# Design review: a minibinder for a Streptomyces SH3 domain-containing protein

The target was an SH3 domain-containing protein from Streptomyces.

Target sequence: MRGLRPALIGAGIAGALMAAASTAPAQAVSSPAAATHVSPARALLWIPSTGGWIKTCKESTCSKVVYAANRDQLWGIRYENNRFGNRWYQVVTVAGDRGWIWCGNTEAPCHD

Starting binder: MSEAEIDAVVEAMRRRAESEFSPEDLEELLREARENLRSGPASLSEEEQNNFIRAFIEAFREEKALERAAQ

Computed backbone of the complex, before any changes:
């Protein structure tokens, strides 16, 4: 598994700062832990969804982009930890939608 | 995807990206794209191939810009 690159610091301007209530709240929230975590080297990797929203940024309260159904194959670009220490994968669907999906809604690892 | 299909997608990507990146960065982009396509789904429609090309180039461009800003 080579090629997923860490996002240098989240360019999370996907900008939709709507503080809408999130649909994936409980499992995404942990104790506040600092810090964006830089992931390994970049390449698109196939990440199967287990069912979850692809969102405009790396938090459960971010705006929805598109739902990734169970078994949808996503192109993982990179991953980052949000400010709570939760890993999110930046992904692209085969339809070309780009966004962030929480690791717990995928088969990809939540930690190394 | 067959190697012939992968070659076609990678060549389309080269044509779209060759004026934007240095030769070294372009070869890195194409190598990574080829590796991904080999491990990916058995087939992609033409529309899905175009989506892949666009998304991969955009992600690569963003990373190179961040690398330059960090230097």
């Amino acid at each position: 598994m080579r090629g997923l690159r860490p996002a240098l610091i989240g360019a999370g301007i996907a900008g939709a700062l709507m503080a809408a209530a999130s649909t994936a709240p409980a499992q995404a929230v942990s104790s506040p832990a600092a810090a964006t975590h830089v992931s390994p080297a970049r390449a698109l990797l196939w990440i199967p969804s287990t069912g979850g929203w692809i969102k405009t940024c790396k938090e459960s309260t971010c705006s929805k982009v598109v739902y990734a159904a169970n078994r949808d194959q996503l192109w993982g670009i990179r991953y980052e930890n949000n400010r709570f220490g939760n890993r999110w994968y930046q992904v692209v669907t085969v339809a070309g939608d780009r966004g962030w999906i929480w690791c717990g809604n995928t088969e990809a690892p939540c930690h190394d | 995807m067959s190697e012939a299909e992968i070659d076609a997608v990678v060549e389309a990507m080269r044509r779209r990206a060759e004026s934007e990146f240095s030769p070294e960065d372009l070869e890195e982009l194409l190598r990574e794209a080829r590796e991904n396509l080999r491990s990916g789904p058995a087939s992609l429609s033409e529309e899905e191939q175009n989506n892949f090309i666009r998304a991969f180039i955009e992600a690569f461009r963003e990373e190179k810009a961040l690398e330059r800003a960090a230097q």

All structures and binding effects were computed rather than measured.

## Step 1: N51Q

Binder N51, in helix 3, hydrogen-bonded to the backbone of target V94 and A95 and rested against G96. N51Q seemed to hurt predicted binding badly. The variant could not be placed reliably; glutamine's extra methylene may have pushed the amide past its backbone partners.

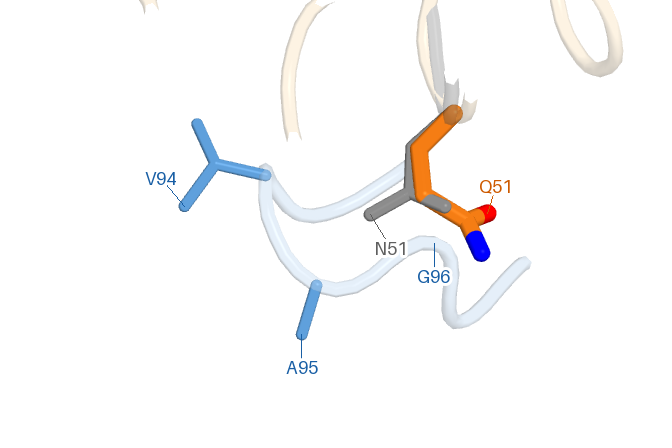
N51Q laid onto the earlier pose beside target V94, A95 and G96, with the old side chain gray, the new one orange and target residues blue. Each close-up shows one of several predicted models, with close polar atoms joined by dashes; the text counts only contacts that most of the models share.

## Step 2: G40L

Binder G40, in a loop, grazed target W46. As a result of G40L, predicted affinity was lost. The pose became uncertain, perhaps because this loop needed glycine's small size or backbone freedom.

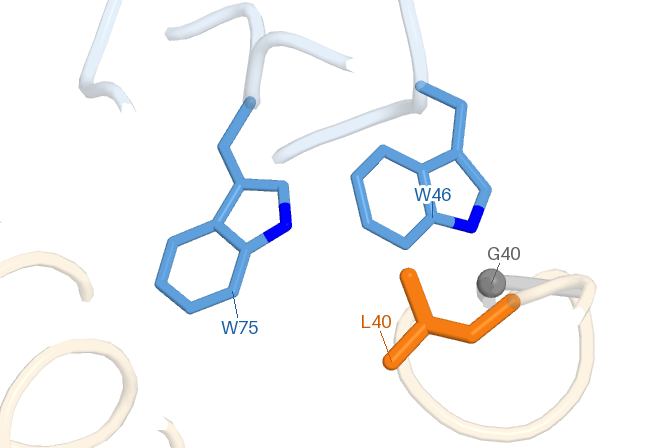
G40L with target W46 and W75.

## Step 3: A59V

Binder A59, in helix 3, touched target I77, and its backbone hydrogen-bonded to target R42. Predicted affinity following A59V turned out higher, making this the running best. In a shifted pose, V59 met target W75 as well as I77, and binder N51, F52 and A55 gained packing, although binder L44 left target W75 and the salt bridge to target R78 broke. The branched side chain probably covered this hydrophobic patch more fully.

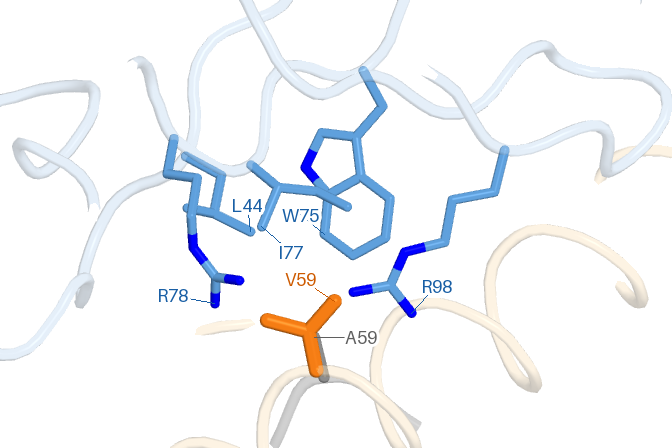
A59V with target L44, W75, I77, R78 and R98.

## Step 4: E58W

Binder E58, in helix 3, formed a salt bridge with target R98. The E58W variant's predicted affinity was lower than that of the running best. W58 lay against target I77 and R98, but the pose moved, separating binder F56 and V59 from target W75, and binder E62 from R98. Aromatic packing apparently could not repay those losses.

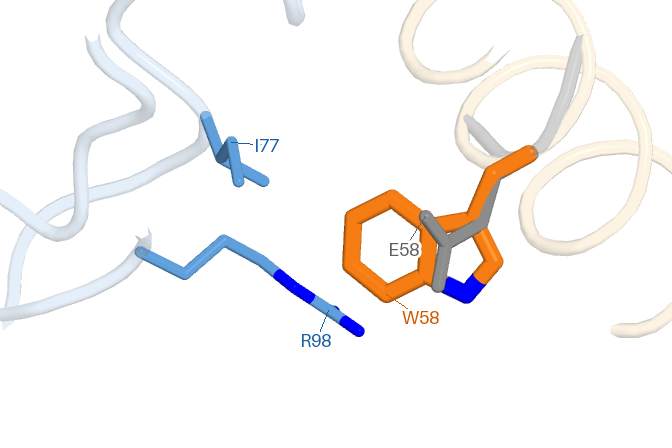
E58W with target I77 and R98, the old binder laid onto the new pose.

## Step 5: E58Y and L66H

Binder E58 paired with target R98, while L66, farther along helix 3, had no lasting contact. With E58Y and L66H, the modelled complex was less stable. Y58 only brushed R98, and H66 stayed free. The binder shifted, losing some packing against target W75 and the hydrogen bond to target A95. This echoed step 4, though neither mutation was tested alone.

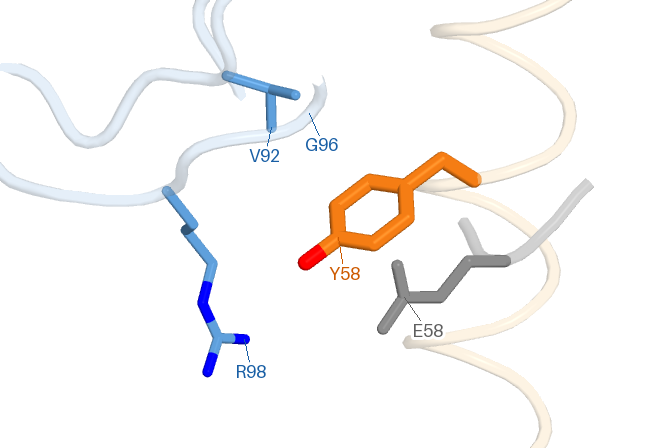
E58Y with target V92, G96 and R98.

## Step 6: E63V

Binder E63, in helix 3, formed salt bridges with target R5 and R42 and touched A41. Introducing E63V lowered predicted affinity. The pose moved and V63 found no regular partner, suggesting that a short, uncharged side chain suited these basic surroundings poorly.

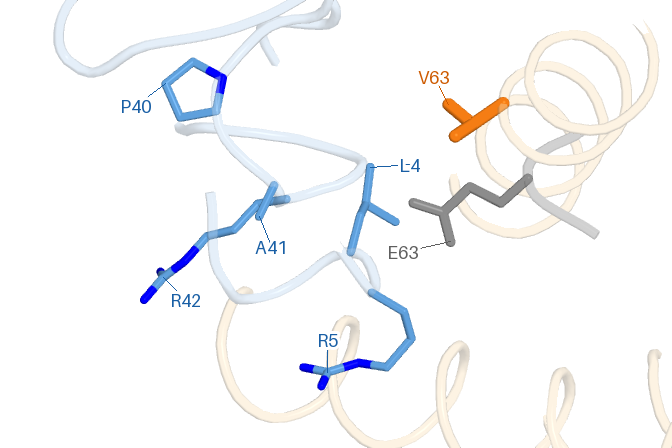
E63V with target R5, A41 and R42.

## Step 7: R16E and F56V

Binder R16, in helix 1, had no consistent target contact; F56, in helix 3, leaned on target W75. Together, R16E and F56V seemed to hurt predicted binding. E16 remained unengaged and V56 still reached W75, which in the altered pose gained a hydrogen bond from binder N36 but lost binder V59. Reduced bulk, valine's weak helix preference or the charge reversal could have been responsible.

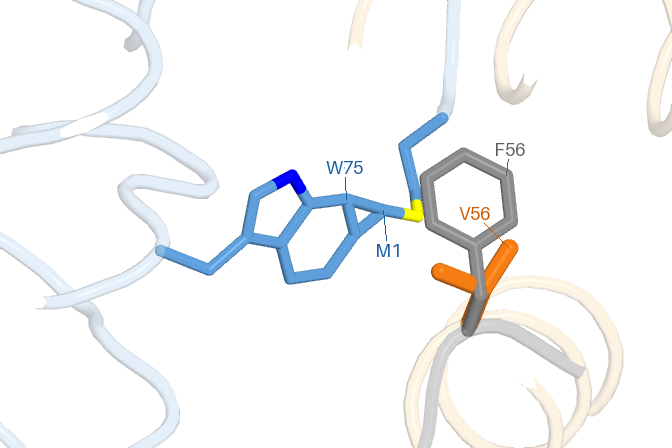
F56V with target M1 and W75, the old binder laid onto the new pose.

## Step 8: E62N and E67K

In binder helix 3, E62 formed a salt bridge with target R98, while E67 had no stable partner. As a result of E62N and E67K, computed affinity fell. Neither new residue held the target, and packing rearranged around target L44, W46 and W75. The missing salt bridge was a plausible cause, as was added positive charge near an arginine-rich surface.

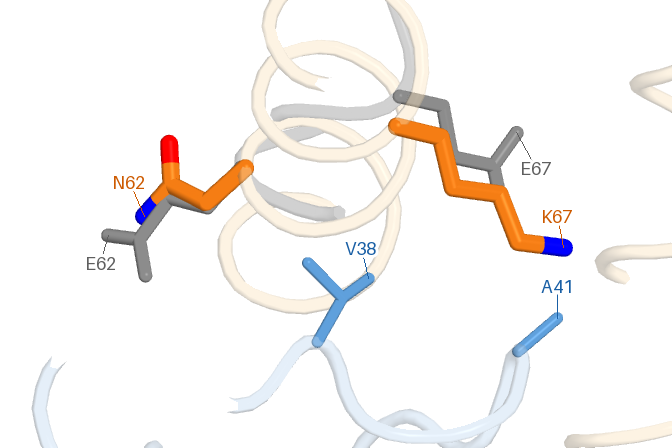
E62N and E67K with target V38 and A41, the old binder laid onto the new pose.

## Step 9: N51L

Binder N51 still hydrogen-bonded to the backbone of target V94 and A95, nestling against A95 and G96. Predicted affinity following N51L turned out much lower. No dependable pose emerged. Leucine is close to asparagine in size but lacks its amide, which pointed to the hydrogen bonds as the important feature.

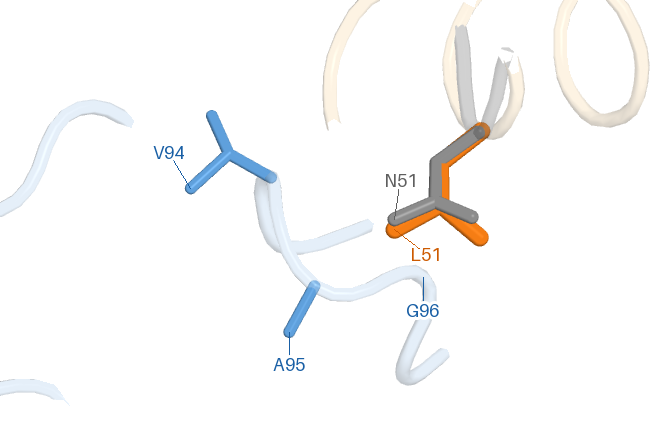
N51L laid onto the earlier pose beside target V94, A95 and G96.

## Step 10: E32N and N36S

In binder helix 2, E32 formed a salt bridge with target R42, and N36 hydrogen-bonded to target W46 and the target L44 backbone. The variant with E32N and N36S had higher predicted affinity than the running best and replaced it.

N32 hydrogen-bonded to the backbone of target A41 and lay against R42. S36 kept the bond to target L44 and also packed against it. As the pose shifted, binder E35 reached target A43 and binder P41 reached target W75, while helix 3 gave up some tryptophan contacts. Shorter polar residues may have fitted the target backbone better, but their separate contributions were unresolved.

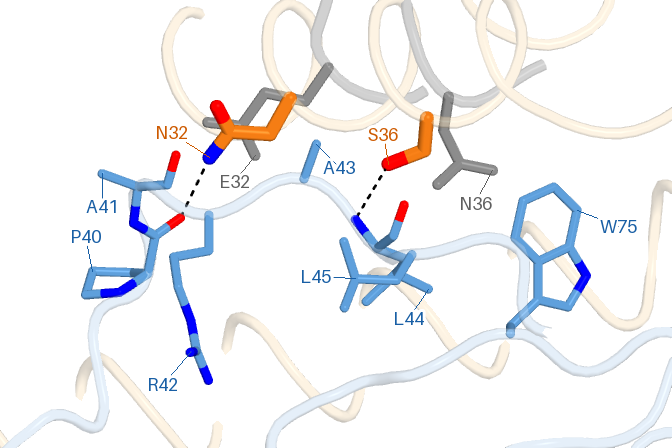
E32N and N36S with target A41, R42, A43, L44 and W75.

## Step 11: L66A

Binder L66 now touched target V38. With L66A, the complex was predicted to be about as stable as before, and the mutation was not kept. A66 lost the contact, so this peripheral packing probably contributed little.

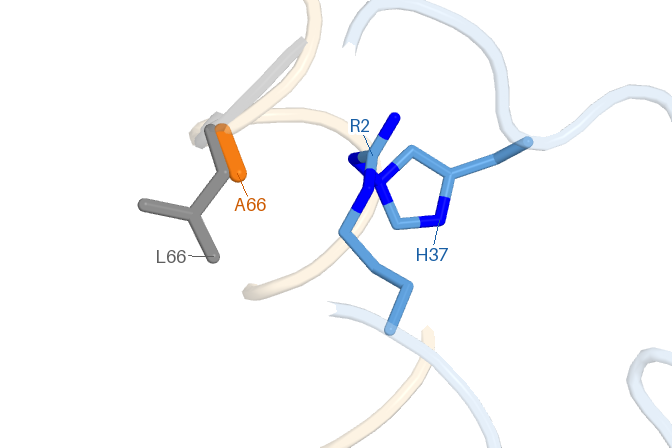
L66A with target R2 and H37, the old binder laid onto the new pose.

## Step 12: L44S and E63R

The binder's own L44, in a loop, skimmed target W75 and V94; binder E63 lightly touched target V38, S39, P40 and I77. Introducing L44S and E63R sharply lowered predicted affinity. The binder had no trustworthy placement, so contacts could not explain the result. A loosened loop or repulsion from target arginines was possible.

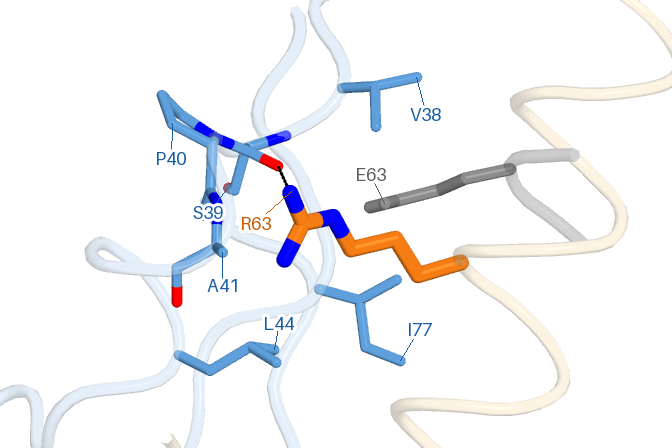
E63R with target V38, S39, P40 and I77.

## Step 13: E48F

Binder E48, early in helix 3, rested on target V94. E48F seemed to hurt predicted binding severely. No reliable pose remained. A rigid ring may have been too bulky there, despite the hydrophobic partner.

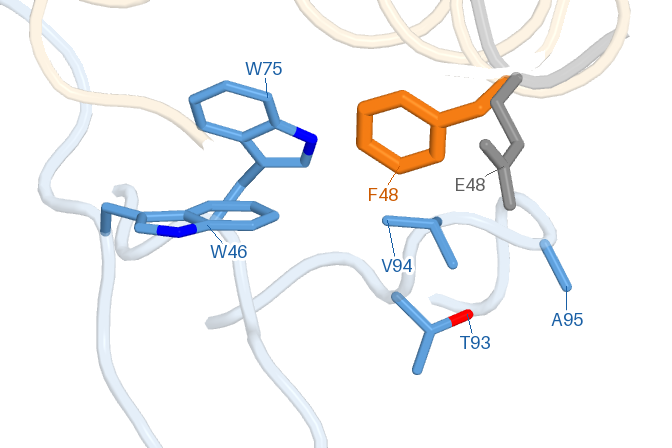
E48F laid onto the earlier pose beside target W46, W75 and V94.

## Step 14: S36L and E63Y

Binder S36 hydrogen-bonded to the target L44 backbone, and binder E63 lay loosely near target P40. As a result of S36L and E63Y, predicted affinity was lost. L36 packed against target L44, L45 and W75, and Y63 against P40. However, the shifted binder lost hydrogen bonds to the backbone of target L44 and V94, along with packing at R42 and A43. The added bulk probably displaced more useful polar contacts.

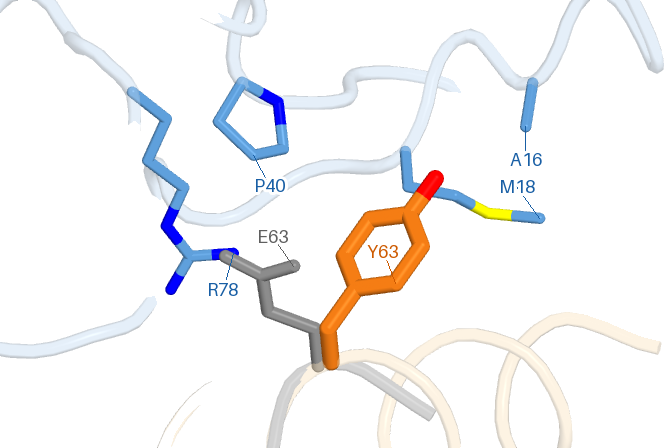
E63Y with target A16, M18, P40 and R78, the old binder laid onto the new pose.

## Step 15: E46P and V59A

Binder E46, at the start of helix 3, had no persistent contact, while V59 sat against target I77. With E46P and V59A, the modelled complex was far less stable. P46 stayed unengaged and A59 still touched I77, but binder E35 and P41 lost target A43 and W75, respectively. Undoing step 3 likely contributed, although proline may also have altered the helix start.

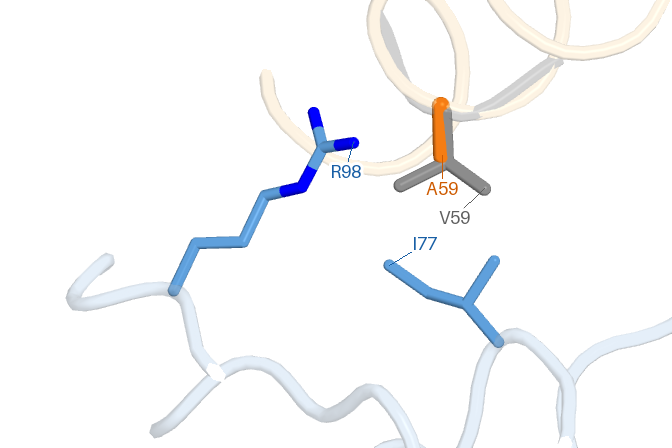
V59A with target I77 and R98, the old binder laid onto the new pose.

## Step 16: S45T

Binder S45, in the loop before helix 3, made no sustained target contact. Introducing S45T left predicted affinity about the same, and the running best stood. T45 was equally unengaged, consistent with a conservative change outside the interface.

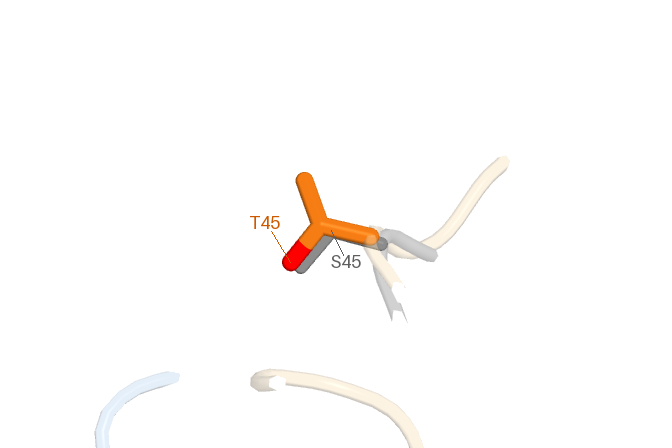
S45T, with no target residue near enough to draw.

## Step 17: F60R and E63A

In binder helix 3, F60 had no regular partner, and E63 grazed target V38 to P40 and I77. F60R with E63A seemed to hurt predicted binding. Neither replacement engaged the target; in the shifted pose, binder N32 gained target A43 and binder P41 lost target W75. Direct contacts explained little, though the more positive charge may have been unfavorable.

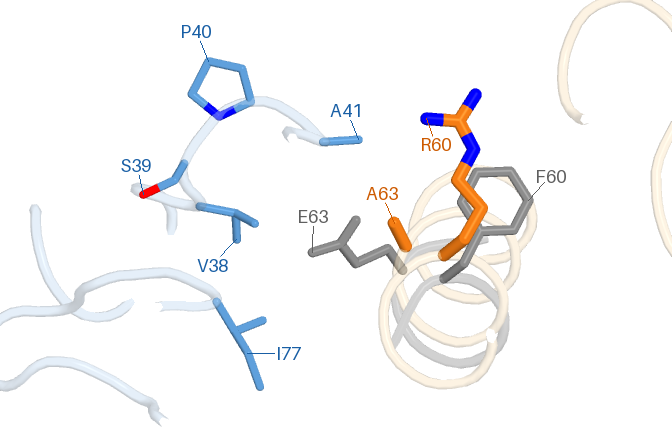
F60R and E63A with target V38, S39, P40, A41 and I77.

## Step 18: S45T and F56M

Binder S45 remained off the interface, while F56 now leaned on target L44. The variant with S45T and F56M had far higher predicted affinity than the running best, and both mutations were kept. M56 retained the L44 contact, T45 stayed free, and binder S36 lost its packing against that leucine. Since S45T alone had changed little, F56M probably drove the gain, possibly with help from T45. The contacts did not show why; flexible methionine may have fitted more easily than a rigid ring.

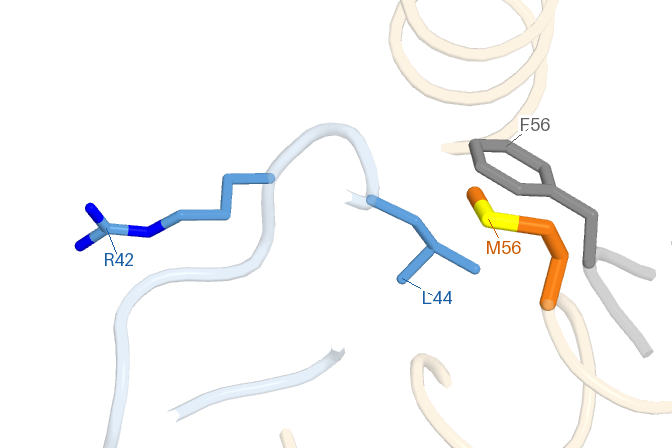
F56M with target R42 and L44.

## What the predictions favored

The best design came from step 18. It carried E32N, N36S, S45T, F56M and A59V, had a confidently modelled interface, and was predicted to bind far better than the starting binder.

Final binder: MSEAEIDAVVEAMRRRAESEFSPEDLEELLRNARESLRSGPASLTEEEQNNFIRAMIEVFREEKALERAAQ

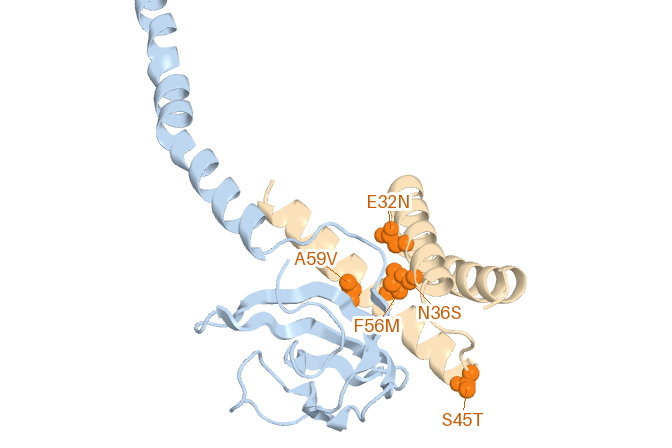
The final complex, with the target pale blue, the binder pale orange and side chains that differ from the start as orange spheres.

The predictions favored short polar side chains facing exposed target backbone: asparagine at binder position 51 for target V94 and A95, and serine at 36, introduced alongside N32, for target L44. They also favored moderately sized hydrophobic residues, with binder M56 on target L44 and binder V59 on target I77. Binder L37, P41 and F52 covered target W75, and binder A55 met target V92.

Glutamates were best retained at binder positions 58, 62 and 63, near the target's arginines. In the final model, E62 paired with target R98 and E63 hydrogen-bonded to the target A41 backbone. Binder positions 45 and 66 tolerated threonine and alanine, respectively.

The predictions argued against replacing binder N51, putting leucine at 40, or placing aromatic rings at 48 or 58. Less certainly, because the evidence came from paired mutations, they also disfavored bulk at 36 and added positive charge late in helix 3.